# Editing a nanobody against a bacterial acyl carrier protein

The target here is a putative acyl carrier protein from bacteria, a small, markedly acidic protein of a family that carries growing acyl chains during fatty acid synthesis.

Target sequence: MEEKLISIFNTVREGSGLGDLTTINDQMDLRKDIGFDSFNLAELTVHVEEEFGVDIFEDGIVNTVGEIKAKLNS

The binder is a nanobody, a single antibody domain that reaches its target mainly through three loops, CDR1 to CDR3.

Starting nanobody sequence: QVQLQESGGGLVQAGGSLRLSCAASGSIASIRRVTWYRQAPGKQREWVATMFRSGVILYASSVEGRFTLSRDNAKNTVYLQMNSLKPEDTAVYYCNLRDRRGDYWGQGTQVTVSS

Residue numbers simply count along each chain as shown, so they don't follow an antibody numbering scheme. Nothing below was measured: the structures are predicted, and "ahead" or "behind" reflects how those predicted interfaces score.

In the starting model, the nanobody sits on a patch made of target helix residues such as Ser38, Ala42, Thr45 and Glu49, and a loop running from Gly53 to Ile61. From CDR1, binder Arg32 and Arg33 form salt bridges with target Glu49, and Arg33 also hydrogen-bonds to Thr45. Framework Trp47 covers Ser38, Phe39 and Ala42. From CDR2, Phe52 lies against Ala42, Thr45 and Phe57, Leu58 against Ser38, Leu41 and Ala42, and Val56 against Gly60 and Ile61. Ser54 hydrogen-bonds to the backbone of Phe57 and packs against Glu58 and Asp59.

Each step below changes the current template, and a change is kept only if it comes out ahead.

## Step 1: L58I

This replacement swapped one greasy CDR2 side chain for another of the same size but different branching. Leu58 of the binder rested on target Ser38, Leu41 and Ala42.

L58I came out behind in the prediction, so the template kept Leu58. The model did not place the isoleucine reliably against the target, so its contacts can't be read. Since size and greasiness barely changed, the side chain's shape probably matters here.

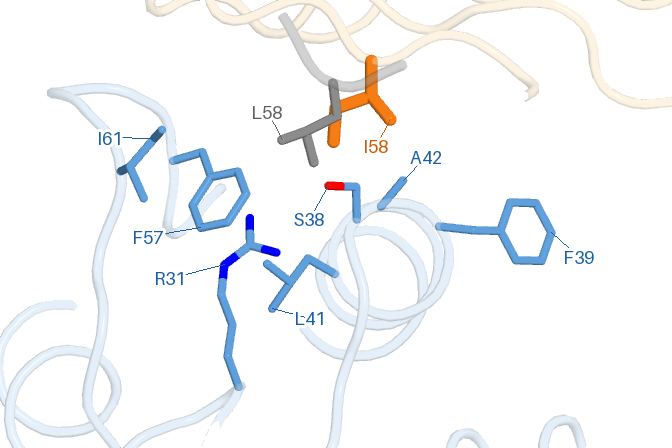
L58I, with the old side chain in gray, the new one in orange and target residues, including Ser38, Leu41 and Ala42, in blue. The close-ups each come from a single predicted structure, whose polar contacts are dashed; a bond that most other predictions lack is treated as absent in the text.

## Step 2: F52R and Y59K

Two CDR2 replacements were made together. Phe52 packed against target Ala42, Thr45 and Phe57, while Tyr59 only grazed Ser38. Both became long, positively charged side chains.

In the prediction the pair came out behind, and the template stayed unchanged. Neither new side chain had a dependable position in the model. A likely reason is that arginine at 52 gives up aromatic packing beside Ala42 and Phe57, but the pair doesn't show how much each replacement contributed.

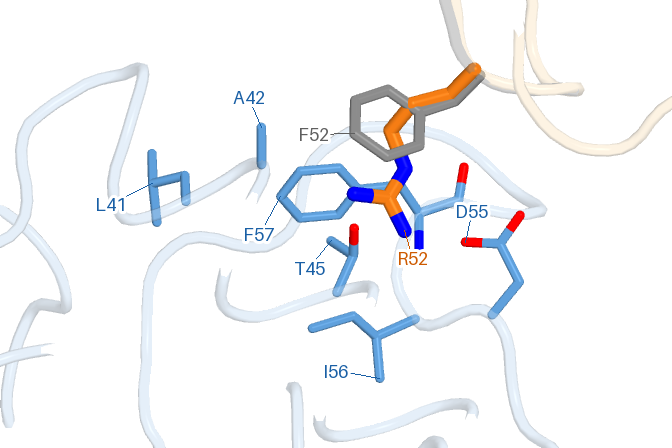
F52R laid onto the template's pose, near target Ala42, Thr45, Asp55 and Phe57.

## Step 3: F52Y and I57E

The next pair was also in CDR2. F52Y kept the aromatic ring and added a hydroxyl, at a position packed against target Ala42, Thr45 and Phe57. I57E put a negative charge where the isoleucine had no steady contact with the target.

This pair came out ahead in the prediction, and both replacements went into the template. Tyr52 now hydrogen-bonded to Thr45 and packed against Thr45, Asp55 and Phe57, while Glu57 still had no steady contact. The added hydrogen bond may well have helped, though this step alone can't divide the credit.

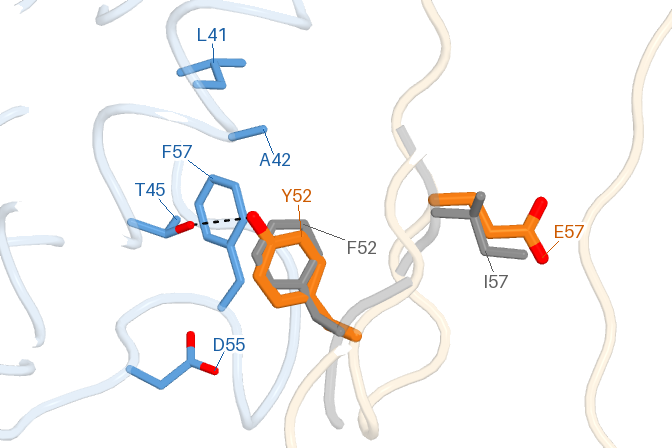
F52Y and I57E, with target Ala42, Thr45, Asp55 and Phe57 among the residues drawn.

## Step 4: R53F

Arg53, next to the new tyrosine in CDR2, formed a salt bridge with target Glu58. The replacement put a neutral aromatic ring there.

R53F came out far behind in the prediction, and Arg53 stayed. The phenylalanine had no trustworthy placement. The plain inference is a lost charge pair: phenylalanine cannot answer the negative charge of Glu58.

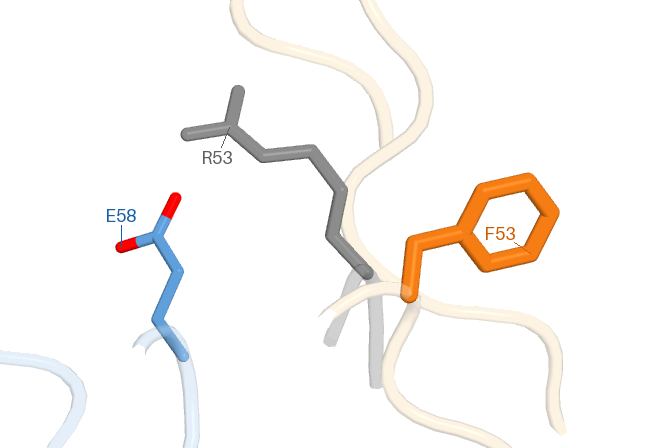
R53F, facing target Glu58.

## Step 5: R32Y and R33V

Both replacements fell in CDR1 and both removed a positive charge. In the template, Arg32 formed salt bridges with target Glu49 and Glu58, and Arg33 with Glu49 and Asp55.

The prediction put this pair far behind, so both arginines were retained. Neither Tyr32 nor Val33 could be positioned with confidence. Taking two positive charges away from an acidic stretch of the target is the probable cause, but the result doesn't reveal which arginine mattered more.

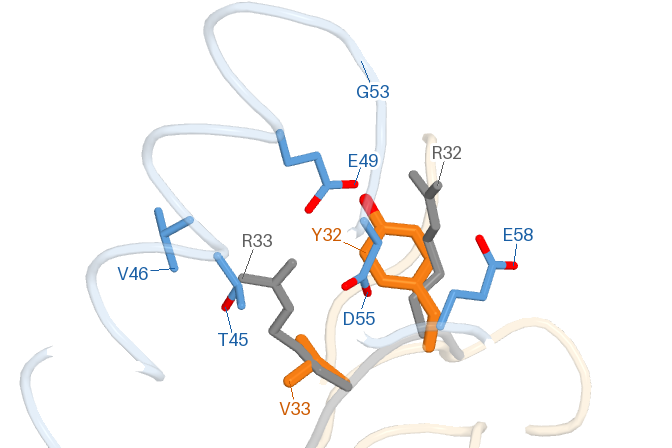
R32Y and R33V laid onto the template's pose, near target Glu49, Asp55 and Glu58.

## Step 6: I31A

Ile31 is in CDR1, beside Arg32, and had no steady contact with the target. The replacement trimmed it to a small alanine.

I31A came out far ahead in the prediction and joined the template. Ala31 didn't touch the target steadily either. The change showed up next door, where Arg32 now packed against target Glu49 and hydrogen-bonded to the backbone of Gly53. Perhaps the smaller neighbor let Arg32 settle better, an indirect effect that the contacts suggest but don't prove.

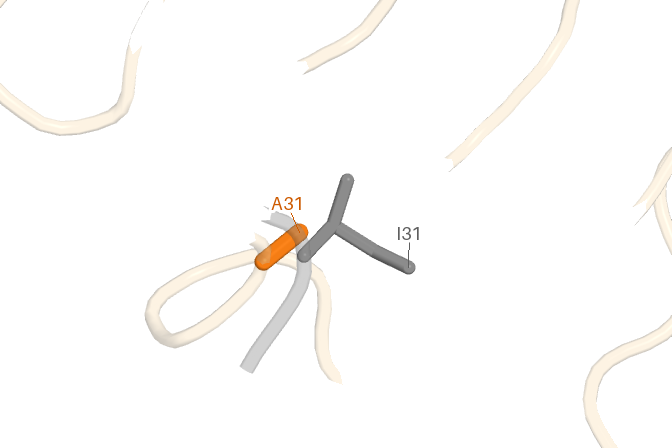
I31A, at a position with no target residue close enough to be drawn.

## Step 7: D99N

Asp99 is in CDR3, between Arg98 and Arg100, and made no steady contact with the target. Asparagine is nearly the same size but carries no charge.

With this replacement the design came out ahead in the prediction, and Asn99 became part of the template. It made no steady contact either, so the contacts don't explain the gain. One possibility is that removing a negative charge suits an acidic target.

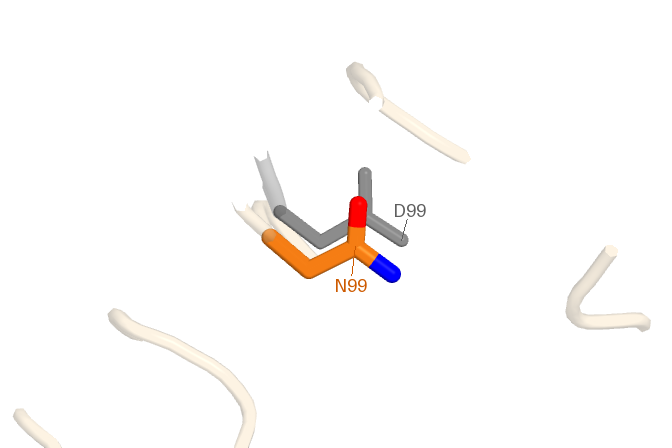
D99N, at a position with no target residue close enough to be drawn.

## Step 8: Y52A and R53M

This pair changed adjacent CDR2 residues. Tyr52 hydrogen-bonded to target Thr45 and packed against Thr45, Asp55 and Phe57. Arg53 formed salt bridges with Glu58 and Asp59 and also packed against Glu58.

The double change came out far behind in the prediction and was dropped. The model gave no reliable position for either new side chain. Alanine is too small to replace the tyrosine's packing and methionine has no charge to offer the acidic residues, so either loss could be responsible.

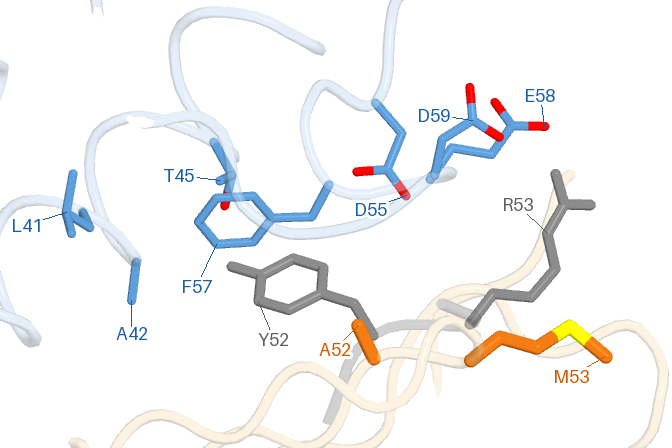
Y52A and R53M, with target Thr45, Asp55, Phe57, Glu58 and Asp59 among the residues drawn.

## Step 9: Y52L

Here Tyr52 alone was replaced, by a greasy side chain with no ring and no hydroxyl. The tyrosine's contacts were the hydrogen bond to target Thr45 and packing against Thr45, Asp55 and Phe57.

Y52L came out far behind in the prediction, leaving the template as it was. Leu52 was not placed with any certainty. Greasiness alone doesn't seem to be enough here, probably because leucine can't form the tyrosine's hydrogen bond.

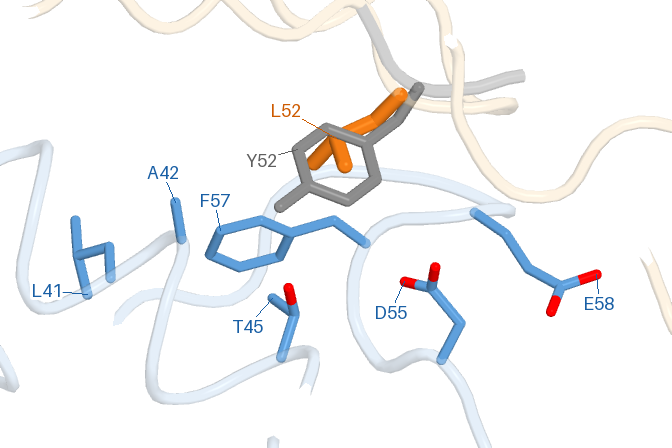
Y52L laid onto the template's pose, near target Thr45, Asp55 and Phe57.

## Step 10: R100Y

Arg100 in CDR3 formed a salt bridge with target Glu58. Tyrosine is large and can hydrogen-bond, but it is neutral.

In the prediction R100Y came out behind, so Arg100 remained. Tyr100 made no steady contact with the target. The loss of the charge pair with Glu58 is the simplest explanation.

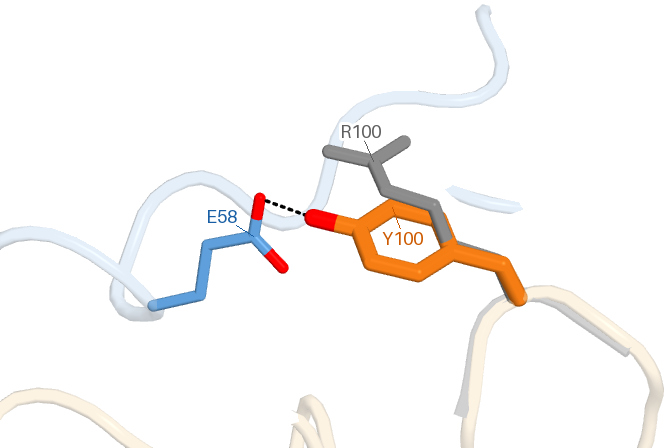
R100Y, facing target Glu58.

## Step 11: Y52A and V56A

Two CDR2 side chains were cut back to alanine. Tyr52 had its hydrogen bond to target Thr45 and its packing against Thr45, Asp55 and Phe57, and Val56 packed against Gly60 and Ile61.

The prediction placed the pair far behind, and neither replacement was kept. Neither alanine had a firm position in the model. Lost packing is a reasonable guess, but the part played by Val56 can't be separated from that of Tyr52.

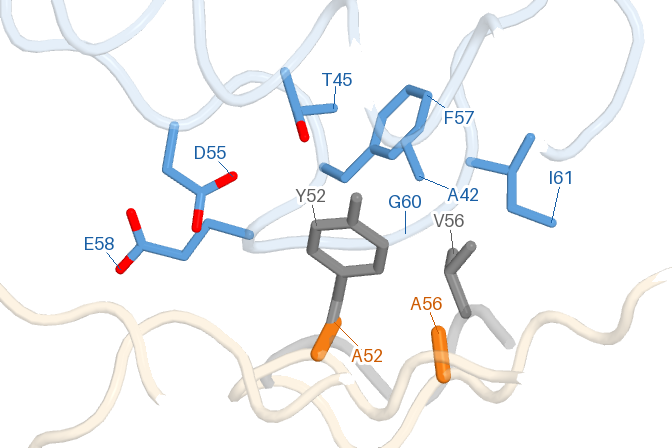
Y52A and V56A, with target Thr45, Phe57, Gly60 and Ile61 among the residues drawn.

## Step 12: Y52N

Asparagine is smaller than tyrosine and polar, with no ring. It was placed where Tyr52 hydrogen-bonded to target Thr45 and packed against Thr45, Asp55 and Phe57.

Y52N came out far behind in the prediction, and Tyr52 stayed in the template. The asparagine's position was too uncertain to interpret. Polarity without the aromatic bulk appears to be a poor substitute.

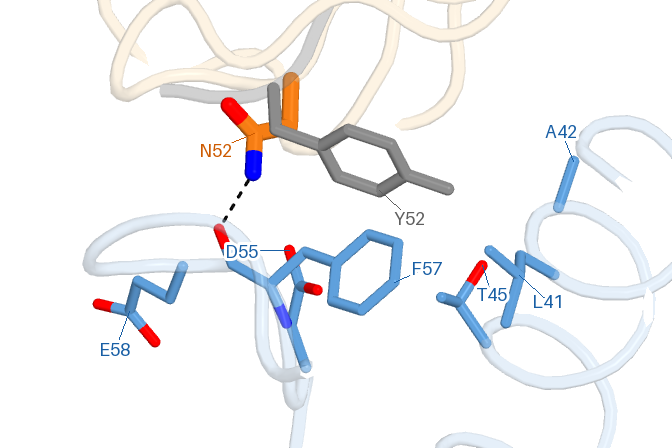
Y52N, with target Thr45, Asp55 and Phe57 among the residues drawn.

## Step 13: Y52F

This replacement removed only the hydroxyl of Tyr52 and kept the ring. At stake was the hydrogen bond to target Thr45, with the packing against Thr45, Asp55 and Phe57 open to the new residue too.

Y52F came out far behind in the prediction and was not carried forward. Phe52 kept the packing against all three residues but lost the hydrogen bond to Thr45. Arg32 also lost its hydrogen bond to the backbone of Gly53. The hydroxyl therefore seems to matter in this template, directly or through its effect on the surroundings.

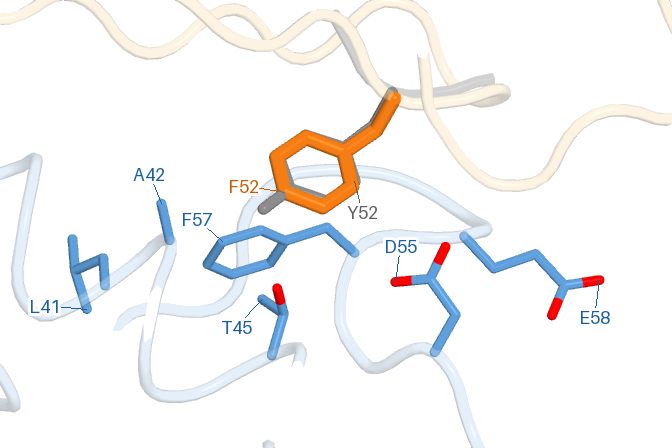
Y52F, with target Thr45, Asp55 and Phe57 among the residues drawn.

## Step 14: R98K

Arg98 in CDR3 formed a salt bridge with target Glu49. Lysine keeps the positive charge on a differently shaped side chain.

The lysine version came out far behind in the prediction, so Arg98 was kept. Lys98 made only marginal contact with Glu49, and the salt bridge was gone. A positive charge by itself was apparently not enough; arginine's larger, flatter charged group may suit the spot better.

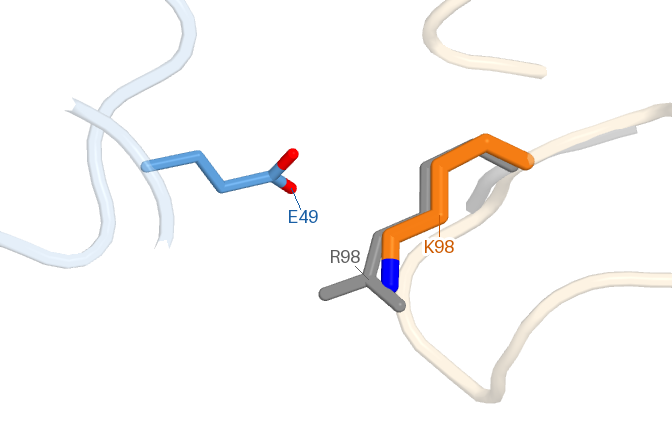
R98K, facing target Glu49.

## Step 15: R32K

In CDR1, Arg32 formed salt bridges with target Glu49 and Glu58, packed against both and Asp55, and hydrogen-bonded to the backbone of Gly53. The replacement again kept the charge.

R32K came out far behind in the prediction, and the template held on to Arg32. Lys32 kept its salt bridge with Glu49 and its packing against Glu58, but lost the salt bridge with Glu58, the packing against Asp55 and the hydrogen bond to Gly53. Val56 gained packing against Phe57, which evidently didn't compensate. Arginine can form more hydrogen bonds than lysine, which probably lets it serve several partners at once.

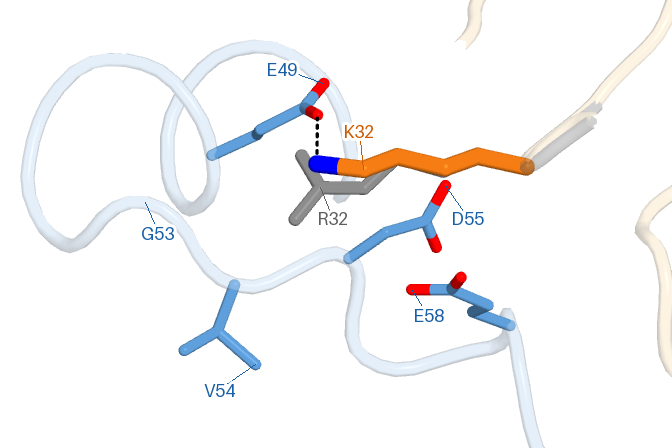
R32K, with target Glu49, Gly53, Asp55 and Glu58 among the residues drawn.

## Step 16: S54D

Ser54 in CDR2 hydrogen-bonded through its side chain to the backbone of target Phe57. Its own backbone paired with that of Glu58, and it packed against Asp59. Aspartate is somewhat larger and negatively charged.

S54D came out far behind in the prediction and was set aside. Asp54 could not be placed reliably. Repulsion is the likely problem, since the new negative charge would sit close to Glu58 and Asp59.

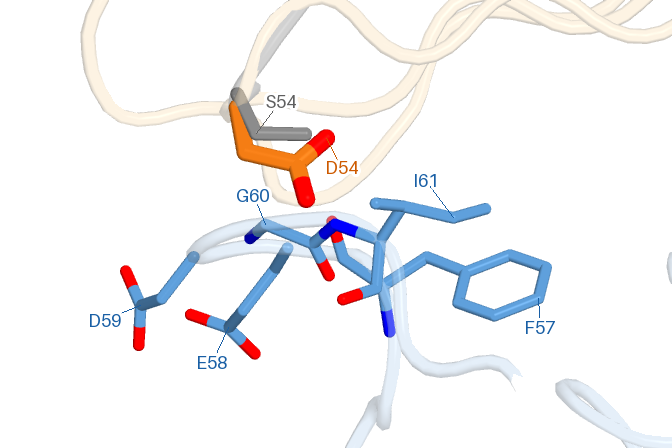
S54D laid onto the template's pose, near target Phe57, Glu58 and Asp59.

## Step 17: Y52F and L58F

This CDR2 pair removed the hydroxyl at 52 and put a ring at 58. Tyr52 had its hydrogen bond to target Thr45 and its packing against Thr45, Asp55 and Phe57. Leu58 packed against Ser38, Leu41, Ala42 and Phe57.

Together they came out far behind in the prediction, and the template did not change. Phe52 kept its packing without the hydrogen bond. Phe58 lost Ala42 and gained Ile61, Arg33 newly packed against Thr45, and Ser54 gained a hydrogen bond to the backbone of Gly60. Because Y52F alone had also come out far behind, the missing hydroxyl is a likely contributor, while the effect of L58F remains unclear.

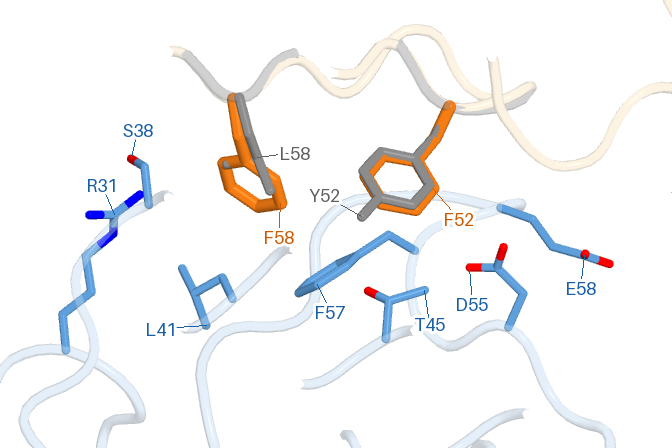
Y52F and L58F, with target Ser38, Leu41, Thr45 and Phe57 among the residues drawn.

## Step 18: Y59H

Tyr59, near the end of CDR2, only skimmed target Ser38. Histidine is a smaller, more polar ring.

Y59H came out behind in the prediction, so Tyr59 stayed. His59 skimmed Ser38 in the same way, and the contacts offer no explanation for the drop.

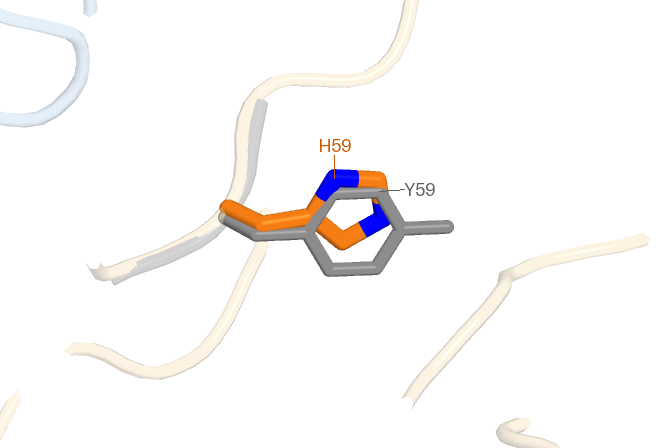
Y59H, at a position with no target residue close enough to be drawn.

## The final design

The best design is the template from step 7, which carries F52Y, I57E, I31A and D99N. It came out far ahead of the starting nanobody in the prediction, and its modelled interface is a confident one. Whether it binds in reality is unknown.

Final nanobody sequence: QVQLQESGGGLVQAGGSLRLSCAASGSIASARRVTWYRQAPGKQREWVATMYRSGVELYASSVEGRFTLSRDNAKNTVYLQMNSLKPEDTAVYYCNLRNRRGDYWGQGTQVTVSS

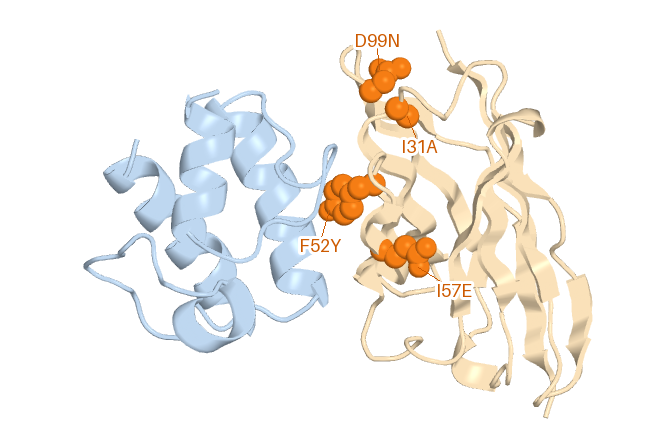
The whole final complex, with the target in pale blue, the nanobody in pale orange and the side chains that differ from the start as orange spheres.

## What this target wants from a binder

The predictions favor arginines facing the acidic side of the site, which includes target Glu49, Asp55, Glu58 and Asp59. Charge alone did not suffice at positions 32 and 98, where lysine came out far behind. At 53 and 100, neutral aromatic residues also lost ground. Arg33 has similar acidic partners, but it was only changed together with Arg32, so its own weight is unsettled.

Position 52 favors tyrosine, which combines a ring against Thr45, Asp55 and Phe57 with a hydrogen bond to Thr45. In the later template, phenylalanine, leucine and asparagine each fell far behind on their own. Alanine and arginine were tried there only in pairs, which also lost.

Position 58 favors leucine over isoleucine, while phenylalanine was never tested there alone. Position 54 favors a small, neutral serine, and a negative charge there is best avoided. Val56 and Trp47 appear to provide useful greasy packing, but Val56 was changed only alongside Tyr52 and Trp47 was never changed.

Residues away from the contacts deserve attention too. Alanine at 31 and asparagine at 99 were favored without touching the target steadily, and tyrosine at 59 was preferred to histidine for no visible reason. Glu57 arrived together with Tyr52, so its own value is unknown, and it is no argument for adding negative charge elsewhere.